Biochemist: The target is the bacterial nucleoid-associated protein DDZ13_03340: MAGVGKLLKQAQKMQKQMEAIQEELAETILEVSSGGGAITIKINGQGDMQSIKIDPEFLKEDAEFVEETLLAAVQEASAKAKETSEEAMSAVSGGMGGFPGLM

The starting binder is a nanobody: QVQLQESGGGLVQPGGSLRLSCAASGFTIDSGYMSWVRQAPGEGREWVSTIILGIGFKYYADSVEGRFTIARDNVKNTLYLLMDSLKSDDTAVYYCARTVLDSNGNPIDYWGQGTQVTVSS

The two are predicted to dock like this:
Amino acid sequence: MAGVGKLLKQAQKMQKQMEAIQEELAETILEVSSGGGAITIKINGQGDMQSIKIDPEFLKEDAEFVEETLLAAVQEASAKAKETSEEAMSAVSGGMGGFPGLM
Amino acid sequence: QVQLQESGGGLVQPGGSLRLSCAASGFTIDSGYMSWVRQAPGEGREWVSTIILGIGFKYYADSVEGRFTIARDNVKNTLYLLMDSLKSDDTAVYYCARTVLDSNGNPIDYWGQGTQVTVSS
């Protein structure tokens, strides 16, 4: 049972860092533009979309083209948020946070 | 071909400062994360600092927080570690590392060769 107390302390530090990173991600705004700036989406680092702005001139295009462009922008925003979150969680779970000699 | 080359190490007195550089080639320092890790003689590697490149979040080990600053210069494609208020127990070989996630989310690490920092009176 040697080292159980050290492992518990290390797990508690990692959990605190994960909670801090989640709070920072929630407050981080990522921006995605598509259609040459015709559509701009803001999404936070946790994947919660904050706003969509569409240039009124772009709304004059065919409905199918507007819908396709909007879908692509939404998908890109979601992917960016997911990638950002995964990188942050990887950094913590990869042994950062002062856990040298773990195991 | 990903390559990392550290420089800027040397001999410095306690209380002194150094700036380490890690020149990157084969990739752009705008995604993934990069870290500084050090190894003192006869000891294991100790994590020092990490920056998450896409969003700029910076993290430090308790032992260096407030004294060390991680930074990057995207024009020079270079990562820095600014070390202030150096102590004798900061003596180590300092390594630069880059981590990216593969398509399954598994980390892939790339390491530099290291640069020696010696803090001695």

Where do they meet?

Structural biologist: All structures and substitution effects here are inferred by computation, not measured. Numbering is sequential along each chain, with no antibody scheme.

The site is mostly helical. The target's I21, L25, A88 and A91 offer nonpolar surface alongside acidic E24, E86 and E87. The binder's CDR2 covers much of that surface, CDR1 hydrogen-bonds to target E87 and S90, and L101 in CDR3 rests on target E86, E87 and S90. Framework W47 meets M96 in a target loop.

Biochemist: Binder Y33 hydrogen-bonds to target S90 and lies against A91, while binder I52 touches target A88 and A91. True or false: Y33F with I52M weakens binding.

Structural biologist: True, predicted binding is weaker, so the starting design remains the running best. The variant cannot be placed reliably. Losing the tyrosine hydroxyl or isoleucine's branched shape could be responsible.

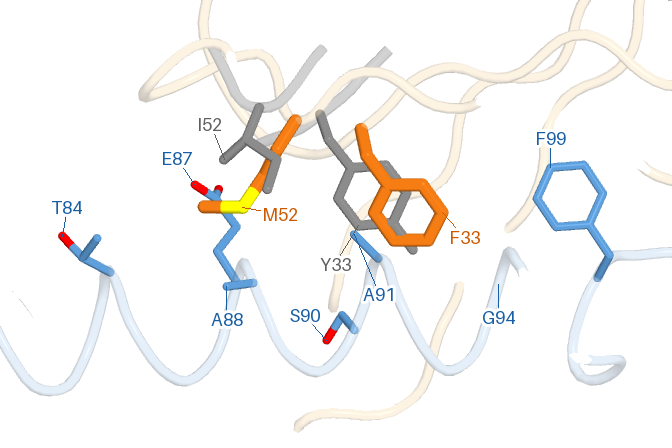
Y33F and I52M near target A88, S90 and A91, with old side chains gray, new ones orange and target residues blue. Only one of the repeated predictions is pictured each time, with dashes for its possible hydrogen bonds; some don't hold up in repeat predictions, and the text doesn't count them.

Biochemist: Binder G54 in CDR2 and I108 in CDR3 have no consistent target contacts. Does G54R with I108F make a weaker binder?

Structural biologist: No, a stronger one is predicted, and both substitutions enter the running best. The binder shifts, and R54 forms salt bridges with target E83 and E87 while resting on T84. F108 finds no regular partner, so arginine, spanning two acids a helical turn apart, is the likelier contributor, though it is not isolated.

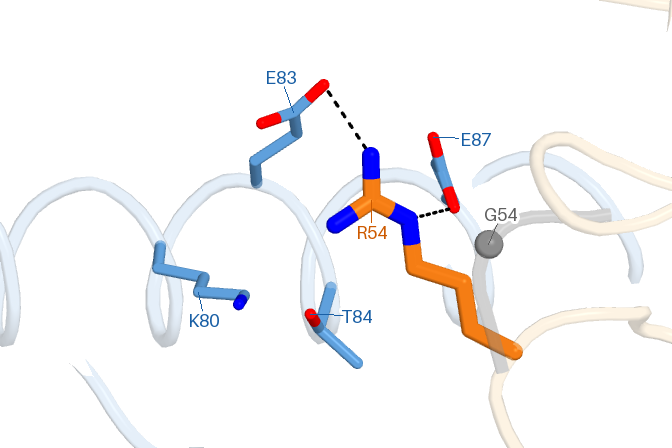
G54R beside target E83, T84 and E87.

Biochemist: Next to that bridging arginine, binder I55 now touches target E24, L25 and T28. What happens with R54K and I55L?

Structural biologist: Predicted binding deteriorates sharply, with no dependable arrangement. Charge and hydrophobicity are preserved, so shape may matter: arginine's broad guanidinium, isoleucine's branching near the backbone, or both.

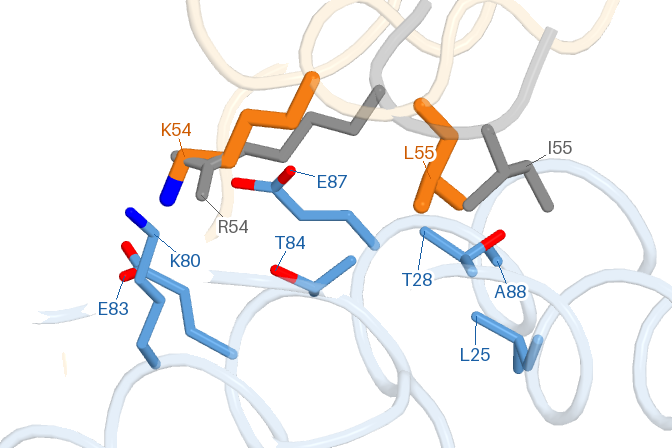
R54K and I55L with target L25, T28, E83 and E87.

Biochemist: Binder Y59 touches target Q17 and hydrogen-bonds to the A91 backbone. Is Y59K, with Y33R and R54Y at the serine and acid contacts, likely to make the binder stickier?

Structural biologist: No, it is predicted to be far less sticky. Its placement is unresolved, and three polar contact positions change together, so the cost cannot be apportioned.

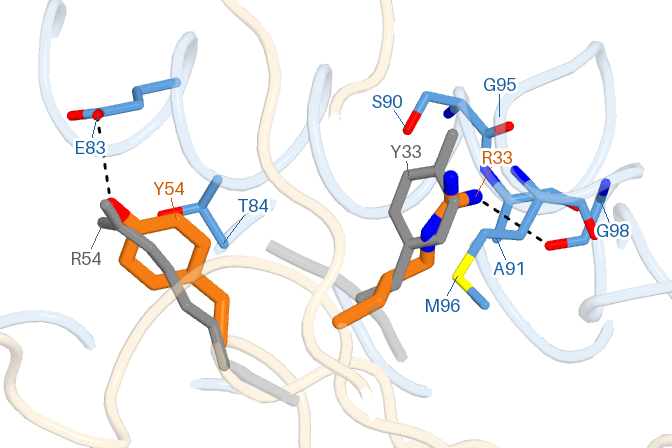
Y33R and R54Y with target E83, T84, S90 and A91.

Biochemist: Binder F57 lies on target A20, I21 and E24, while binder D109 has no regular partner. Would you expect F57L and D109L, plus Y33F at the serine contact, to loosen the hold?

Structural biologist: Yes, the modelled hold loosens greatly, leaving no clear geometry. Phenylalanine cannot make tyrosine's hydrogen bonds to target S90, a plausible cause that this design alone cannot establish.

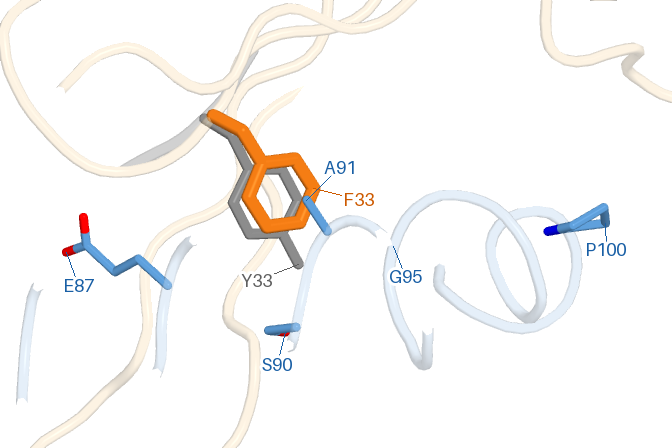
Y33F near target S90 and A91.

Biochemist: Do R54G at the acid pair and F57R at target A20, I21 and E24 undermine what the running best does well?

Structural biologist: Yes, severely, in the prediction. No trustworthy complex emerges. Glycine cannot form the salt bridges, and arginine may suit the partly nonpolar patch poorly.

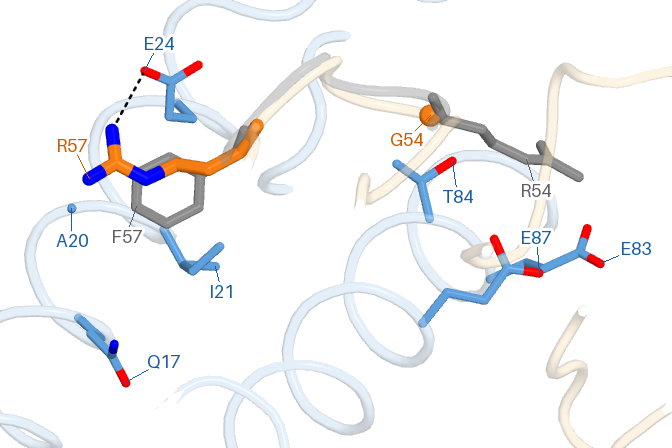
R54G and F57R with target I21, E24, E83 and E87.

Biochemist: True or false: Y33D and R54I, replacing the partners of target S90 and the acid pair, weaken binding.

Structural biologist: True, computed binding is much weaker. The new contacts are uncertain, but removing a positive charge and adding a negative one probably sits badly with this acidic helix.

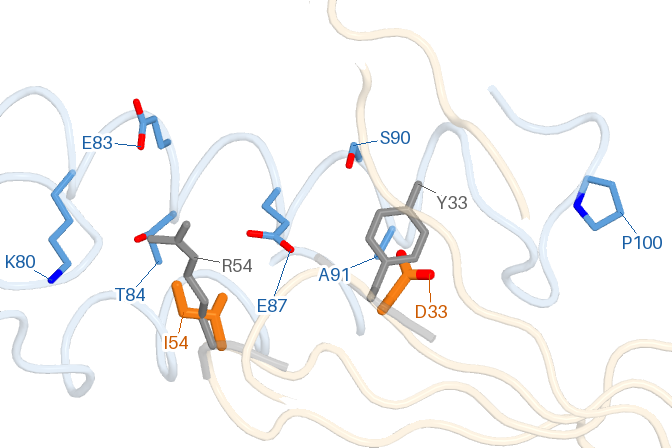
Y33D and R54I near target E83, E87 and S90.

Biochemist: Binder S31 grazes target E87, one of the arginine's partners. Does S31K with R54L make a weaker binder?

Structural biologist: Yes, far weaker by prediction, with no settled placement. A lysine in CDR1 apparently cannot stand in for the bridging arginine.

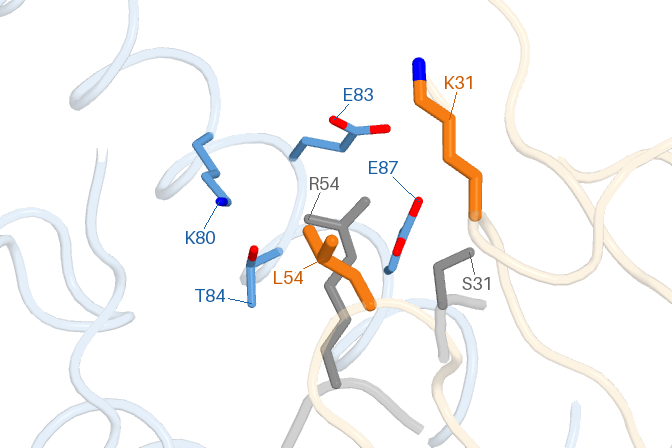
S31K and R54L with target E83, T84 and E87.

Biochemist: The backbone of binder G32 also hydrogen-bonds to target E87. What happens with G32N and R54D?

Structural biologist: Expected binding deteriorates steeply, and the docking is unclear. Aspartate could repel the acid pair, while asparagine might crowd the close backbone approach that glycine permits.

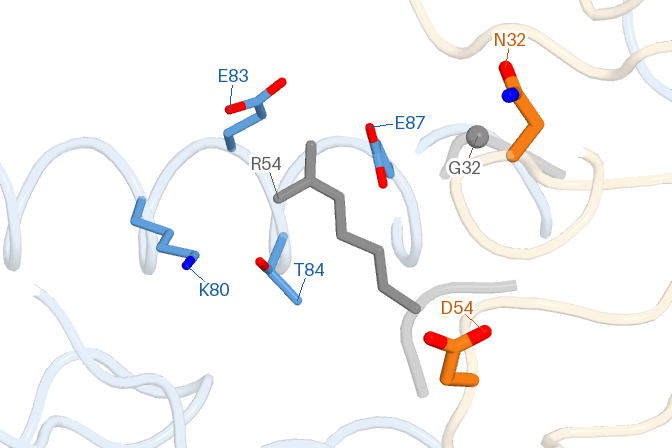
G32N and R54D, overlaid on the earlier design's pose, near target E83 and E87.

Biochemist: Binder T99 has no consistent contact, while Y59 meets target Q17 and A91. Is Y59G with T99L likely to be stickier?

Structural biologist: No, the prediction is less sticky. Binder G59 only brushes target M96, and binder L99 brushes target G94. The binder moves, bringing its T50 and F57 onto target M96, but its Y33 loses a hydrogen bond to target S90 and its L101 leaves target E86 and E87. Those losses may outweigh the gains.

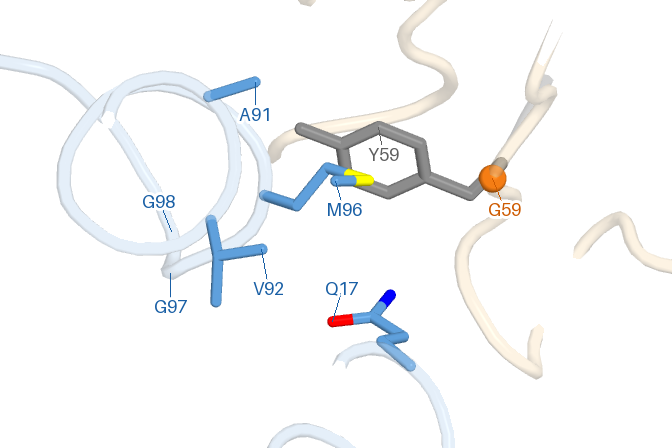
Y59G with target Q17, A91 and M96.

Biochemist: Would you expect R54Y at the acid pair and Y59T at target Q17 and A91 to loosen the hold?

Structural biologist: Yes, the computed hold loosens. Binder Y54 lies against target L30 and T84, and binder T59 hydrogen-bonds to target Q17. That apparently fails to repay the lost salt bridges and the lost bond from binder Y33 to the target's S90 backbone.

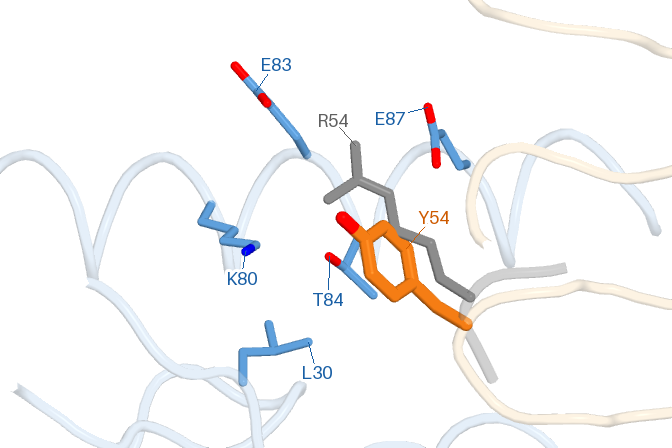
R54Y among target L30, E83, T84 and E87.

Biochemist: Take F57L, at target A20, I21 and E24, with D109L, at an unengaged position, this time retaining binder Y33. Do they undermine the running best?

Structural biologist: No, the design is predicted to keep pace, though it is not carried forward. Binder L57 still touches target I21 and E24, and binder L109 reaches target F99. The same pair fares far worse with Y33F added, which singles out the tyrosine hydroxyl as important in this setting.

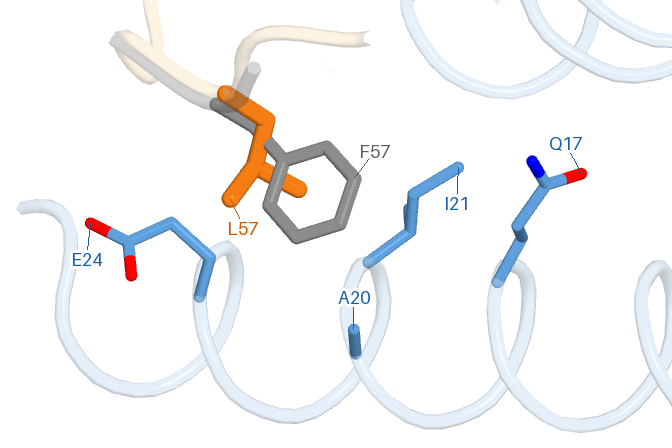
F57L beside target A20, I21 and E24.

Biochemist: Binder S31 skims target E87, and binder V100 has no stable partner. True or false: S31G with V100L weakens binding.

Structural biologist: False, predicted binding strengthens, and both join the running best. Neither position gains a contact, so the local picture offers no explanation. The binder resettles, with its Y59 against target G97 and its A97 and D109 against target M96, which may help. Binder Y33 loses its bond to the target's S90 backbone but keeps the one to the side chain.

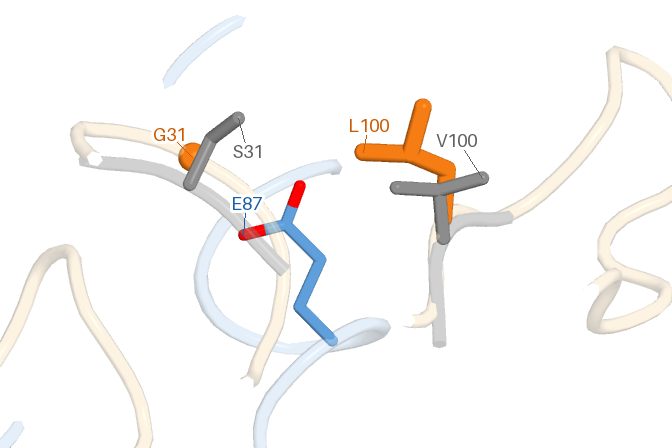
S31G and V100L with target E87.

Biochemist: Binder F57 now rests on target A20 and I21, and binder T99 grazes target M96. Does F57Y with T99V make a weaker binder?

Structural biologist: Yes, a much weaker one is predicted. One substitution adds a hydroxyl and the other removes one, but without a reliable structure the cause stays open.

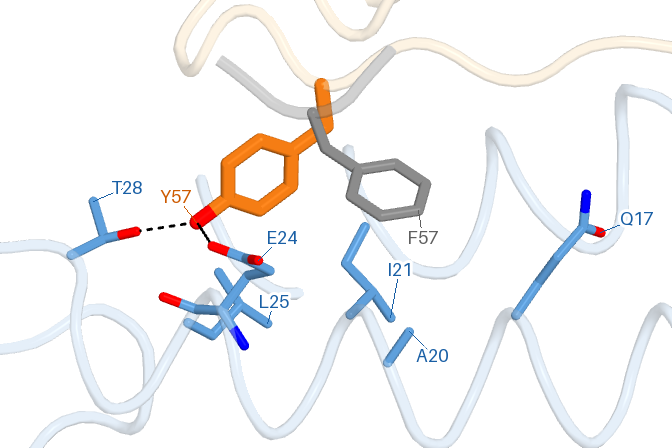
F57Y near target A20, I21 and E24.

Biochemist: Binder Y33 now touches target S90, A91 and G95, and binder R54 supplements its salt bridges with a hydrogen bond to target T84. What happens with Y33L and R54Y?

Structural biologist: Modelled binding deteriorates greatly, with no convincing fit. Giving up both the serine hydrogen bond and the charge pairing is a likely reason.

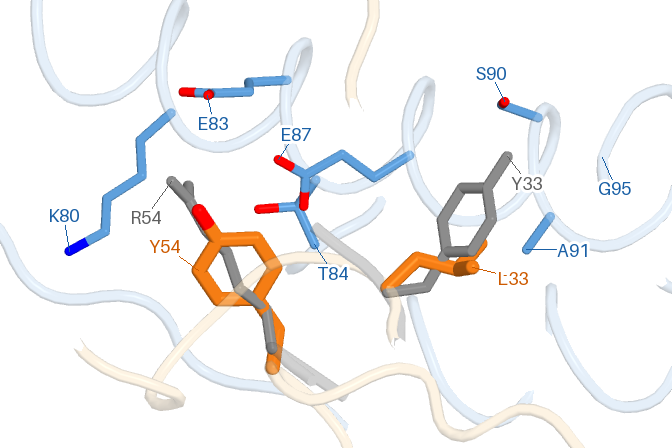
Y33L and R54Y, superimposed on the earlier design's pose, with target E83, E87 and S90.

Biochemist: Binder G31 lightly touches target E87, which the arginine bridges to E83. Is G31Y with R54L likely to be stickier?

Structural biologist: No, it is expected to be much less sticky, and its position is uncertain. Leucine cannot pair with the acids, and the bulky tyrosine may add crowding.

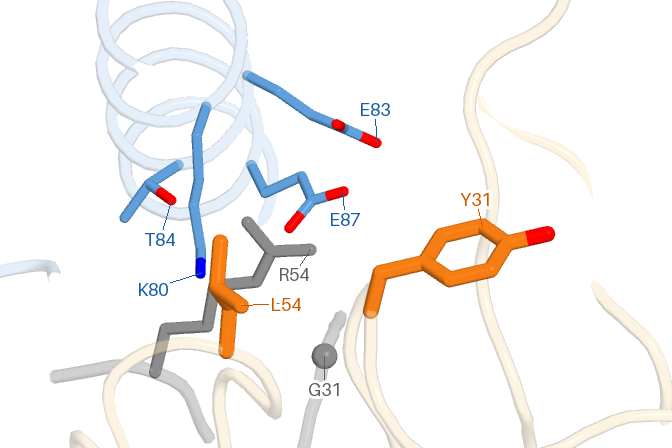
G31Y and R54L near target E83, T84 and E87.

Biochemist: Binder I29 has no regular contact, and F57 touches target A20 and I21. Binder Y59 bonds to the target's A91 backbone and lies against V92 and G97. Would you expect I29D, F57Y and Y59N to loosen the hold?

Structural biologist: No, the predicted hold tightens, and all three enter the running best. The binder shifts, and its Y57 covers target A20, I21 and E24. Yet binder N59 only skims target Q17 and M96, binder A97 and D109 leave target M96, and binder D29 approaches the like-charged target E83 and E87. These contacts do not readily explain the gain. Tyrosine at 57 is evidently acceptable in this combination.

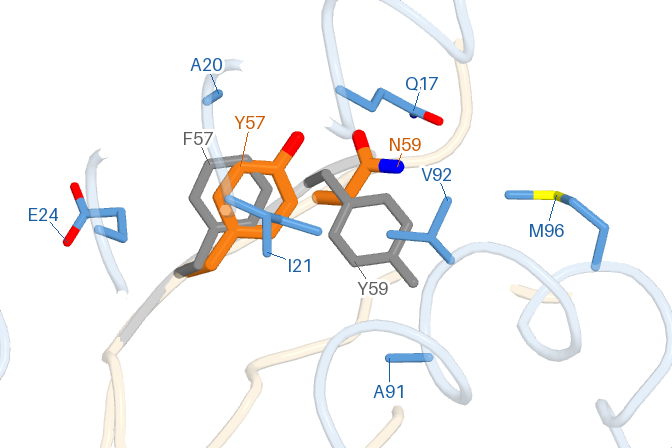
F57Y and Y59N with target Q17, I21, E24 and M96.

Biochemist: Binder Y33 still meets target S90, binder R54 the acid pair, and binder Y57 the patch around target I21. Do Y33E, R54T and Y57K undermine the running best?

Structural biologist: Yes, heavily, according to the prediction, and no binding mode is well defined. Losing two aromatic surfaces and the salt bridges together probably removes too much.

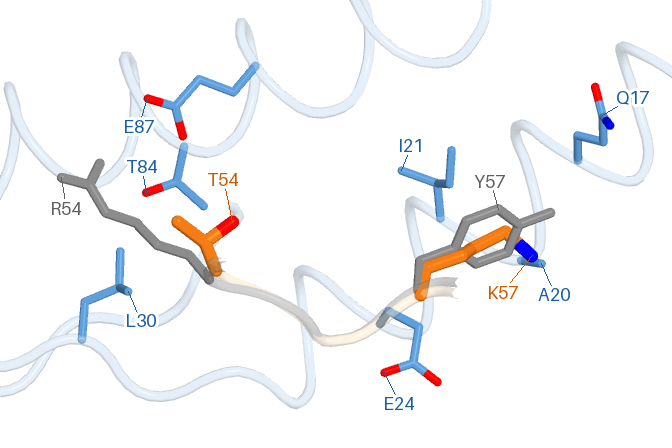
R54T and Y57K, placed on the earlier design's pose, with target I21, E24, T84 and E87.

Biochemist: Binder I55 sits against target E24, L25 and T28, while binder D109 just reaches target M103. True or false: I55F with D109F weakens binding.

Structural biologist: True, computed binding is far weaker. Binder F55 keeps target E24 and L25 but trades T28 for T84 and A88. Binder F109, V37 and W111 gather on target F99. The added contacts do not account for the drop, though a ring may fit poorly where isoleucine sits.

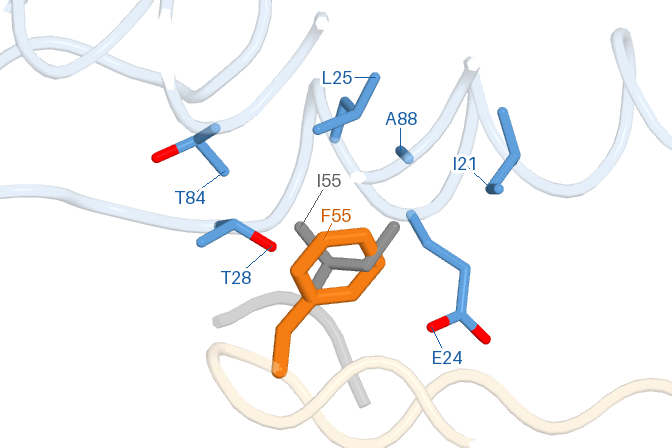
I55F among target E24, L25, T28, T84 and A88.

Biochemist: Which design comes out best overall?

Structural biologist: The one carrying I29D, S31G, G54R, F57Y, Y59N, V100L and I108F. It is predicted to bind far better than the start, with moderate confidence in its interface.

Its sequence is: QVQLQESGGGLVQPGGSLRLSCAASGFTDDGGYMSWVRQAPGEGREWVSTIILRIGYKNYADSVEGRFTIARDNVKNTLYLLMDSLKSDDTAVYYCARTLLDSNGNPFDYWGQGTQVTVSS

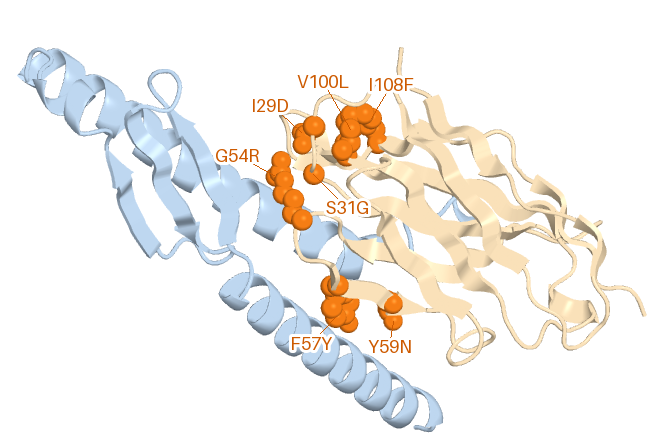
The whole final complex, with the target pale blue, the binder pale orange and side chains that differ from the start as orange spheres.

Biochemist: What does this target want from a binder?

Structural biologist: The predictions favor arginine at binder position 54, bridging target E83 and E87, and tyrosine at binder position 33, hydrogen-bonding to target S90. Every design replacing either fares worse, even with lysine or phenylalanine, although other substitutions always accompany those changes.

They also favor compact hydrophobic packing, with binder I52 on target I21, A88 and A91, and binder I55 on target E24, L25 and T28. Binder position 57 suits a ring or leucine against target I21, depending on context, whereas position 59 need not stay aromatic. The best design also retains the binder's G32 backbone bond, L101 on the acidic helix and W47 on target M96, though the latter two are never varied.

The predictions argue against combinations that put charges at binder positions 33 or 57, remove the arginine, or reshape the isoleucines, and against assuming that more hydrophobic contact means a better design.